Scientist: The target is a Streptomyces protein containing a putative MazG NTP pyrophosphohydrolase catalytic core domain. The site is a mostly helical surface with adjoining loops, and the binder is a 66-residue minibinder.

Target: MTTRTKQTPPPSAAGPGPAEEDVWETILRLARRFDAHEDARGLDQAEQWTLQVLKIAEETGEASQAVIGARGTNPRKGDSHTWQDVLAEVADVIITGMVALARMRPDDAEQYLRRQLAAKAAKFLPGAPAADRPSPKEPA

Starting binder: QYSLDFKNDEELFDKFDEVHDRFKKVLKKFEDGKITKEEKKFIIYALKLQAKHLKRIVEIEIEENN

Structure prediction before any mutation:
């Protein structure tokens, strides 16, 4: 079981706090830390990427446990979780997926995700704005 | 040891909790480059059990609404 230590930085002199770091900058820092650890342990790239995908499955399993606990479906444990716990596990799934993208595409993971999202929107949201595409000509 | 057949939902859910805790530990060991062939087989079982766990949540909803 991994111990999660919350590090509170000391109250510092003037300067922006760590909370103002861009989301993708934080994701890239996590990705680099995992890369460095697993490189030092001798994993090759395919192993590291495979493991990162397996971590998505890990977080999905925790979301499943939280659903059971929020619904009270396990008679032994009852209402062991809340829907806020489920939301937290969903967030962890998302973060783990973003780290996977950053590890596989360290130079452009955010842009890659933007393109994937735009493609989904074009397919499933008819009439959505296509900011990076020519608008179809409409009859006057 | 690696059975996917359970007498009831409580047994399934309790087994999943146990297996998922070990799955997390095996993935930590994977980060260190030290997983064995047997641990890879365990990962396969853990993933099958996870799928069954998710499937069972939905089946219960269907049964309770009949």
């Amino acid at each position: 079981m991994t111990t999660r230590t919350k590090q509170t930085p000391p109250p510092s002199a003037a300067g922006p706090g760590p909370a103002e770091e861009d989301v993708w900058e934080t994701i890239l820092r996590l990705a680099r830390r995992f890369d460095a650890h697993e490189d030092a342990r001798g994993l090759d790239q395919a192993e590291q990427w495979t493991l990162q995908v397996l971590k998505i499955a890990e977080e999905t399993g925790e979301a499943s446990q939280a659903v059971i606990g929020a619904r009270g479906t396990n008679p032994r444990k009852g209402d062991s979780h809340t829907w806020q716990d489920v939301l937290a596990e969903v967030a962890d799934v998302i973060i783990t997926g973003m780290v996977a993208l950053a590890r596989m595409r360290p130079d452009d993971a955010e842009q890659y995700l933007r393109r994937q999202l735009a493609a989904k929107a074009a397919k499933f949201l008819p009439g959505a704005p296509a900011a990076d595409r020519p608008s179809p000509k409409e009859p006057a | 040891q690696y059975s996917l057949d359970f007498k009831n939902d409580e047994e399934l859910f309790d087994k999943f909790d146990e297996v998922h805790d070990r799955f997390k530990k095996v993935l930590k060991k994977f980060e260190d480059g030290k997983i064995t062939k047997e641990e890879k087989k365990f990962i396969i079982y853990a993933l099958k059990l996870q799928a069954k766990h998710l499937k069972r949540i939905v089946e219960i909803e269907i049964e309770e609404n009949n």

Colleague: All the structures and binding outcomes we discuss are computed, not measured.

Scientist: Binder F16 rests on target G61 and Q65, while binder E31 touches L51 and pairs with K55, close to the like-charged E38. Does the F16H, E31V mutant bind tighter or looser?

Colleague: Far looser, by prediction, with no reliable bound structure to explain why. The starting design remains the current lead.

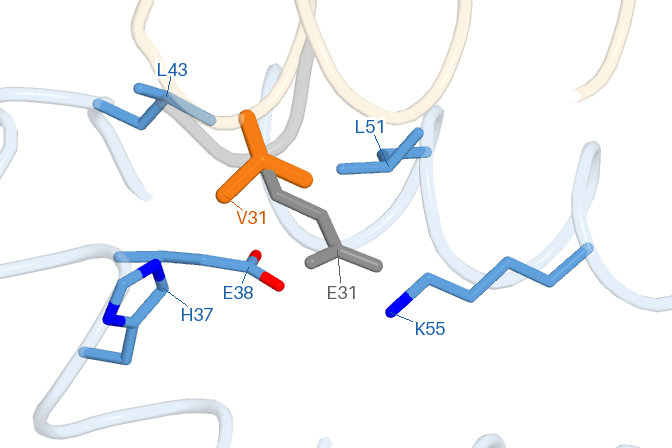
E31V near target E38, L51 and K55, with the old side chain gray, the new one orange and target residues blue. Here and below, any dashes link polar atoms that lie close in one sampled model; the discussion ignores those that don't recur across predictions.

Scientist: How would you classify E31Q with E61L? Binder E61 forms a salt bridge with target R71.

Colleague: Affinity-enhancing, as modelled, so this becomes the current lead. Q31 touches target H37 and L51 and hydrogen-bonds to E38, while L61 only grazes R71. Replacing repulsion with a hydrogen bond may outweigh the lost salt bridges.

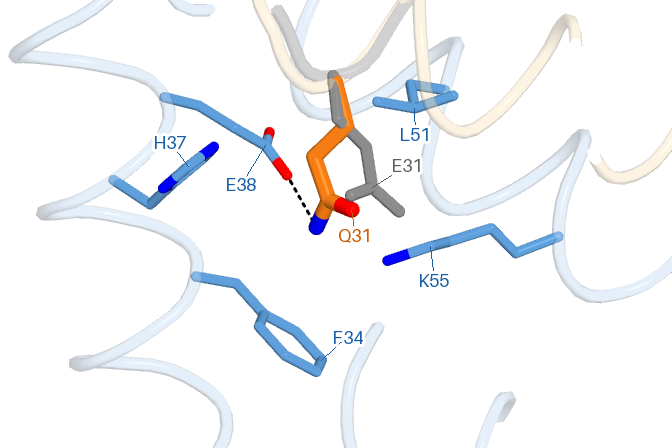
E31Q near target H37, E38, L51 and K55.

Scientist: Binder H20 hydrogen-bonds to the target's E58 backbone, and binder loop residue G33 brushes R41 and L43. What's the outcome of H20F with G33A?

Colleague: A large predicted reduction in binding. F20 keeps the same neighbours but cannot make that hydrogen bond, which may matter. A33 changes little locally, while binder D14 loses its links to target N74 and R76.

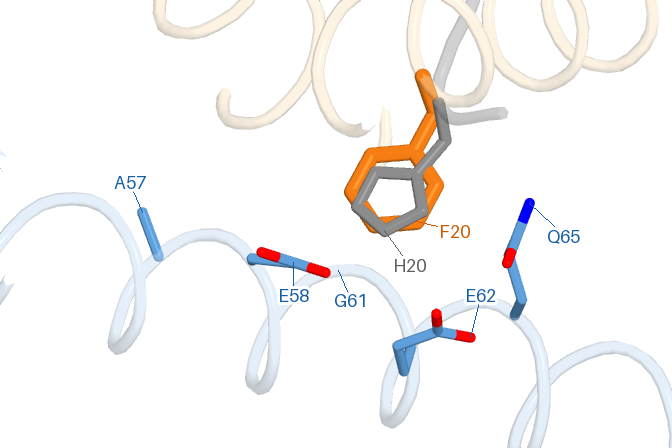
H20F near target E58, G61, E62 and Q65.

Scientist: Binder E10 pairs with target R76, and binder L27 nestles among L51, L54, K55 and E58. Would the E10D, L27A mutant lose grip?

Colleague: Yes, its predicted grip loosens greatly, and no dependable complex emerges. Alanine may leave the target's leucine patch underfilled, though E10D could contribute.

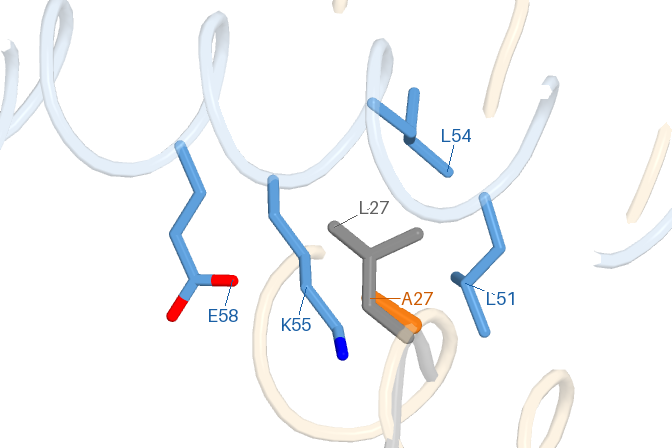
L27A near target L51, L54, K55 and E58.

Scientist: In the binder's second helix, K48 has no lasting target contact, and Q50 hydrogen-bonds to the target's A57 backbone. Do K48E and Q50L weaken the interaction?

Colleague: No, it is predicted to tighten, and both join the current lead. L50 lies against target A57, and binder I57 gains contact with V67. Leucine plausibly suits alanine's nonpolar surface, although neither mutation is tested alone.

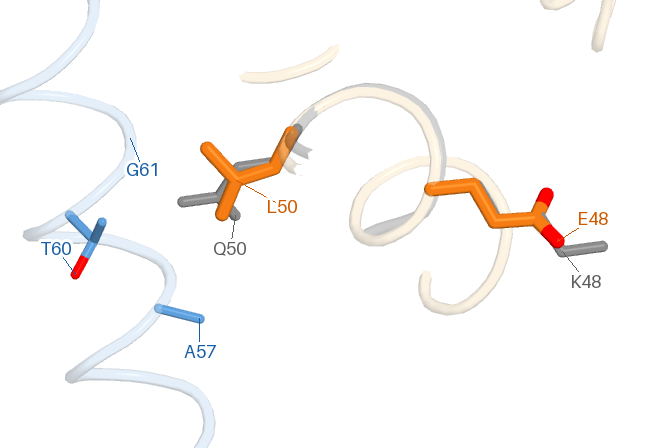
Q50L and K48E, with target A57, T60 and G61.

Scientist: E10L replaces the partner of target R76, and F13Q replaces a ring lying on target I68 and N74. Tighter or looser together?

Colleague: Looser, in the prediction. L10 touches target P75 and R76 without a salt bridge, and Q13 keeps N74 but loses I68. Either loss could be responsible.

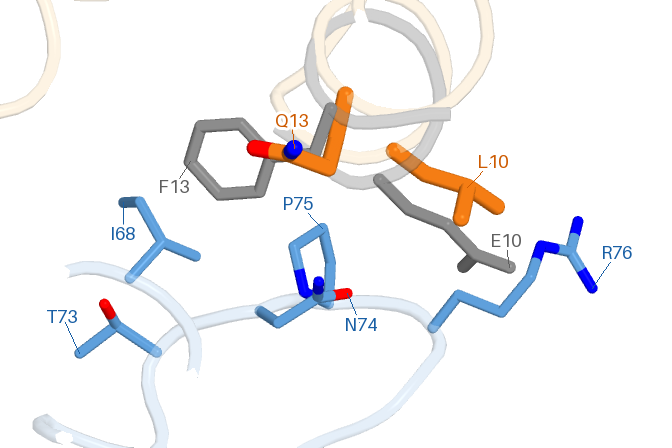
F13Q and E10L near target I68, N74, P75 and R76.

Scientist: Binder L54 skims target T60 and S64, and binder L61 skims R71. How do you class L54Y with L61T?

Colleague: Affinity-reducing, as computed. Y54 presses against both target neighbours and hydrogen-bonds to the T60 backbone, while T61 hardly reaches R71. These contacts don't explain the decline.

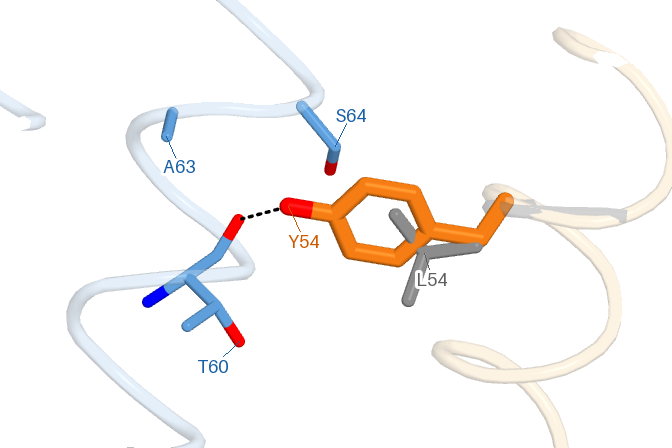
L54Y near target T60, A63 and S64.

Scientist: Binder L50 meets target A57, and binder I57 meets S64, V67 and I68. What comes of L50Y with I57Y?

Colleague: A steep drop in predicted binding, with no trustworthy placement of the binder. One or both tyrosines may be too bulky where the helices meet.

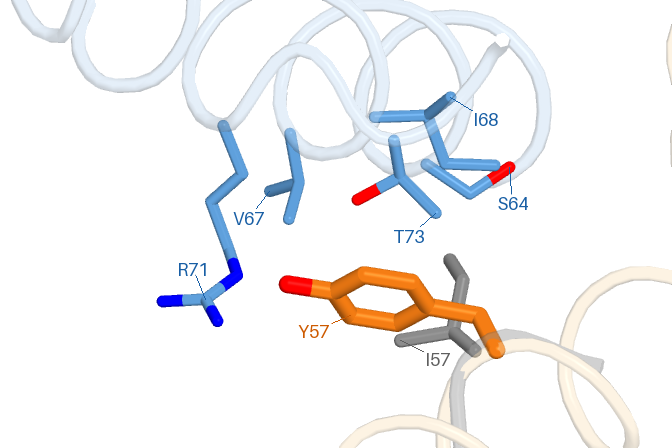
I57Y near target S64, V67 and I68.

Scientist: Binder F16 covers target G61 and Q65, while binder K24 touches E58 and pairs with E62. Would F16N with K24E loosen the hold?

Colleague: Yes, the modelled hold is far weaker. N16 only brushes target Q65, and E24 faces the negative charges of target E58 and E62. Lost packing and repulsion probably both hurt.

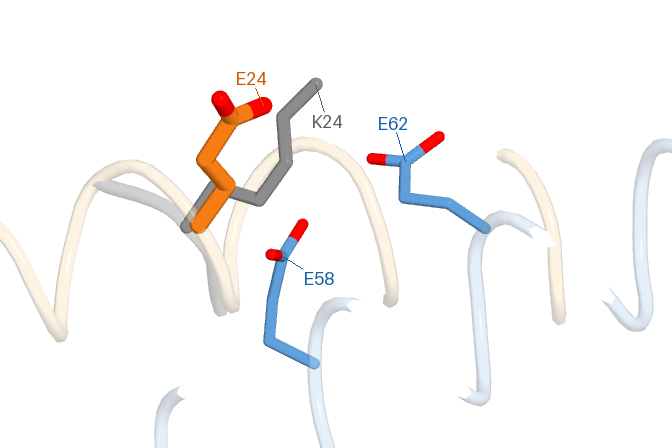
K24E near target E58 and E62.

Scientist: Binder L27 sits against target L51, L54 and E58, and binder D32 hydrogen-bonds to H37. Does L27F with D32A weaken the interaction?

Colleague: Yes, severely, according to the prediction, and the bound arrangement is uncertain. The ring may overcrowd leucine's space, and alanine cannot supply aspartate's hydrogen bond.

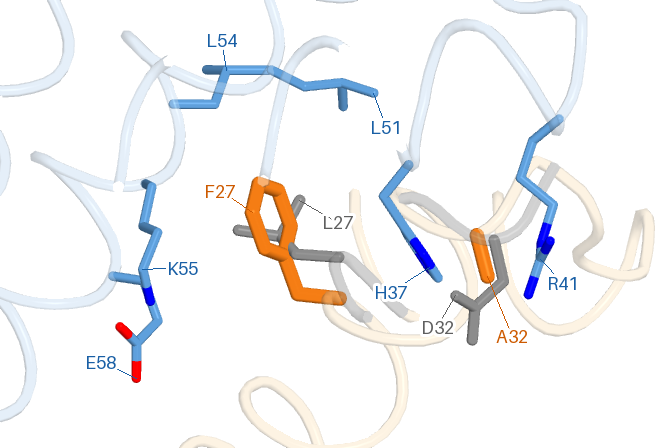
L27F and D32A near target H37, L51, L54 and E58.

Scientist: Return to binder E10, on target R76, and binder F13, on I68 and N74. Is E10N with F13M tighter or looser than the current lead?

Colleague: It is expected to be looser. N10 touches only target P75, and M13 only target I68. The pair seems to hold the target's loop less well.

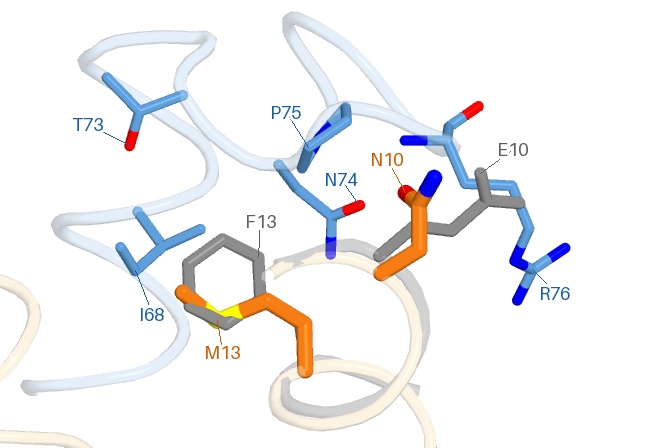
F13M and E10N near target I68, N74, P75 and R76.

Scientist: L27W changes the residue facing target L51 and L54, and E64S replaces a salt-bridge partner of target R71. How does that mutant classify?

Colleague: Strongly affinity-reducing in the prediction, without a credible complex. Alanine, phenylalanine and tryptophan at binder position 27 all accompany large losses, suggesting a leucine-sized space, though each comes with another mutation.

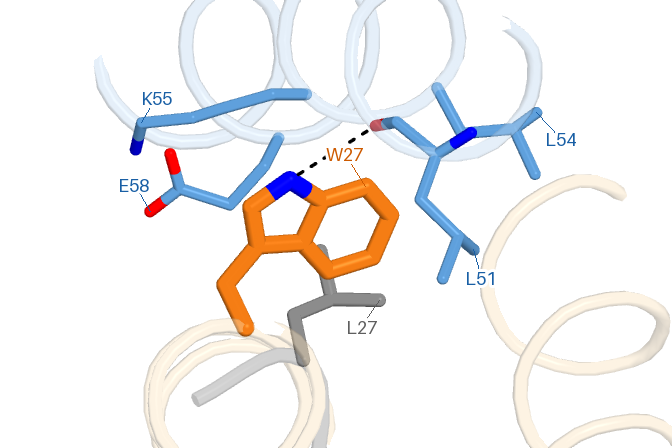
L27W near target L51, L54, K55 and E58.

Scientist: Binder F30 spans target L43, E47 and L51, while binder K41 has no regular partner. What's the outcome of F30L with K41E?

Colleague: A reduction in computed affinity. L30 retains only target L51, and E41 stays unengaged. Leucine probably lacks the ring's reach, though the charge reversal might also count.

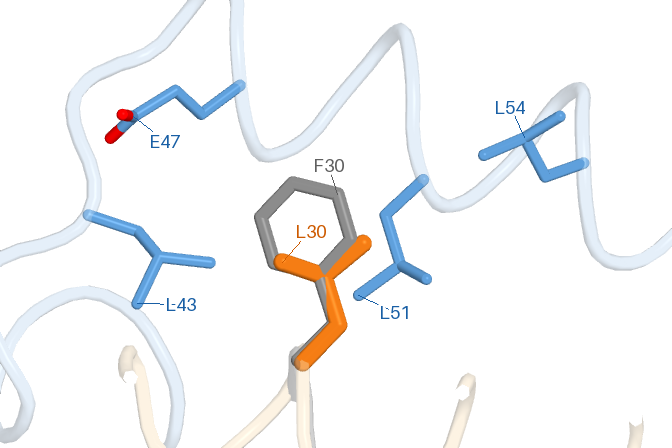
F30L near target L43, E47, L51 and L54.

Scientist: Binder E39 makes no persistent contact, and L61 grazes target R71. Would E39D with L61E lose grip?

Colleague: No, its predicted grip tightens, making it the current lead. Restored E61 pairs with target R71 again, while D39 stays out of contact. The salt bridge is the likelier explanation, but it isn't isolated.

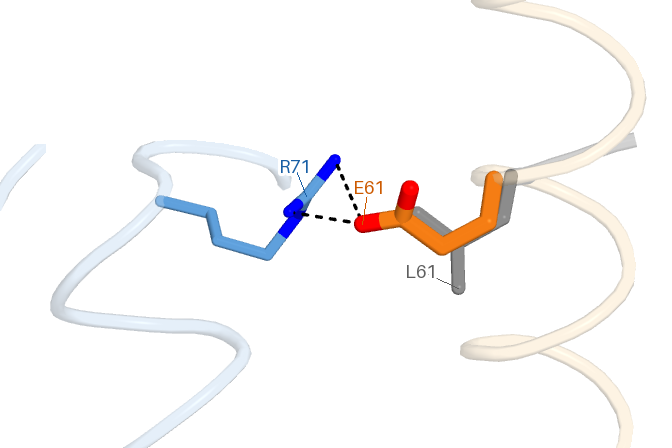
L61E near target R71.

Scientist: Binder F13 now lies on target I68, T73 and N74, and binder F16 on G61 and Q65. Do F13L and F16M weaken binding?

Colleague: Yes, predicted binding weakens sharply. L13 keeps only target I68, and M16 only target Q65. Despite contacts gained elsewhere, these side chains apparently cannot replace broad, flat rings.

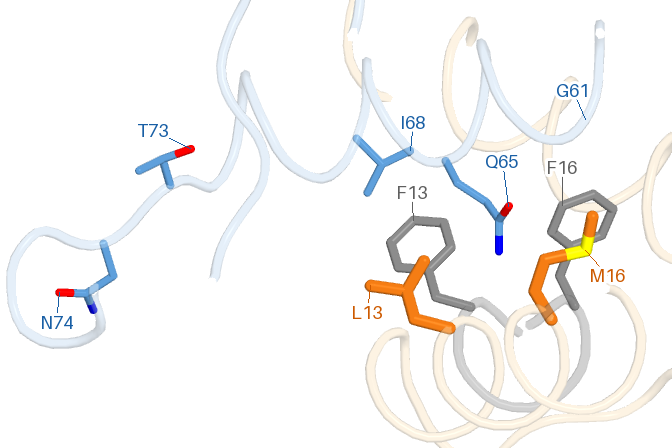
F13L and F16M near target G61, Q65, I68, T73 and N74.

Scientist: Binder N8 lies in a loop without a stable target contact, and binder I60 touches target T73. Is N8D with I60L tighter or looser?

Colleague: Neither; predicted affinity roughly matches the current lead, which stays. D8 remains unengaged and L60 still touches T73, so leucine seems to do the same job.

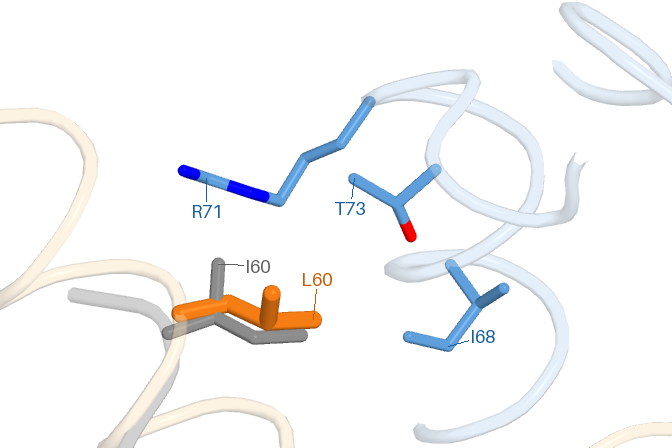
I60L near target I68, R71 and T73.

Scientist: Binder E10 touches target P75 and pairs with R76. Binder Q31 touches target H37 and L51 and hydrogen-bonds to E38. How would you classify E10L with Q31H?

Colleague: About neutral, as modelled, so neither is kept. L10 retains the packing without the salt bridge, while H31 leaves target L51 and hydrogen-bonds to H37 and E38. Either the bridge matters little or histidine compensates.

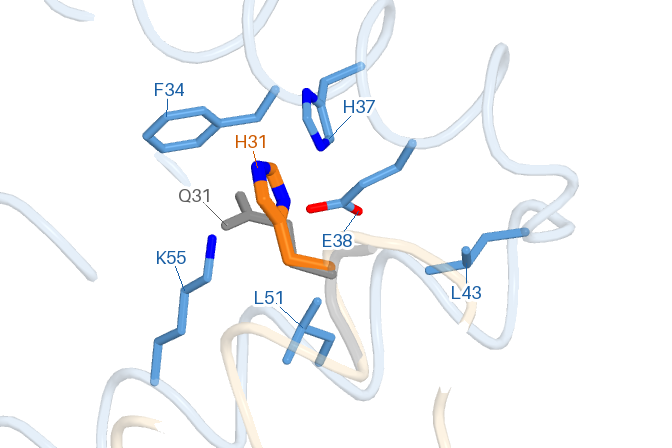
Q31H near target H37, E38 and L51.

Scientist: Which design is best overall?

Colleague: The one carrying E31Q, E39D, K48E and Q50L, with position 61 back to glutamate. It is predicted to bind far better than the start, with a confidently modelled interface.

Final binder: QYSLDFKNDEELFDKFDEVHDRFKKVLKKFQDGKITKEDKKFIIYALELLAKHLKRIVEIEIEENN

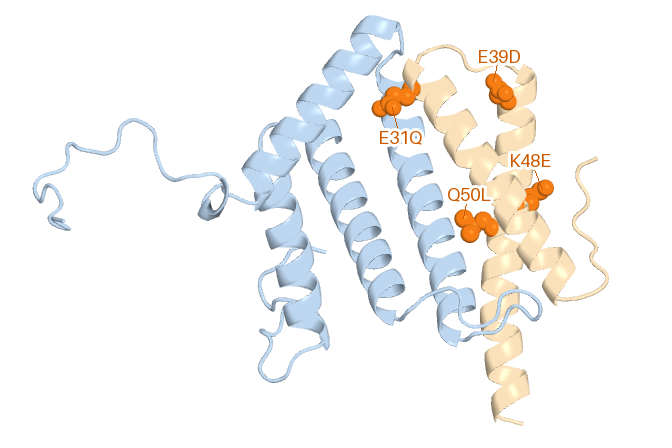
The final complex, with the target pale blue, the binder pale orange and side chains that differ from the start as orange spheres.

Scientist: So what does this target want from a binder?

Colleague: Along the binder's first helix, the predictions favor aromatic rings at 13, 16 and 30, covering target I68 and its adjoining loop, G61 and Q65, and the patch around L43 and L51. They favor leucine at 27 against target L51 and L54. Polar partners complete that face: histidine at 20 for the target's E58 backbone, lysine at 24 for E62, and an uncharged hydrogen-bond donor at 31 for E38.

On the second helix, they favor moderately sized nonpolar residues at 50 and 57, and glutamate at 61 facing target R71. Since the mutations come in pairs, these preferences are inferences. The changes to avoid appear to be removing the rings, resizing 27, replacing histidine 20 with a nonpolar ring, crowding the second helix with tyrosines, and pointing an acid at target E58 and E62.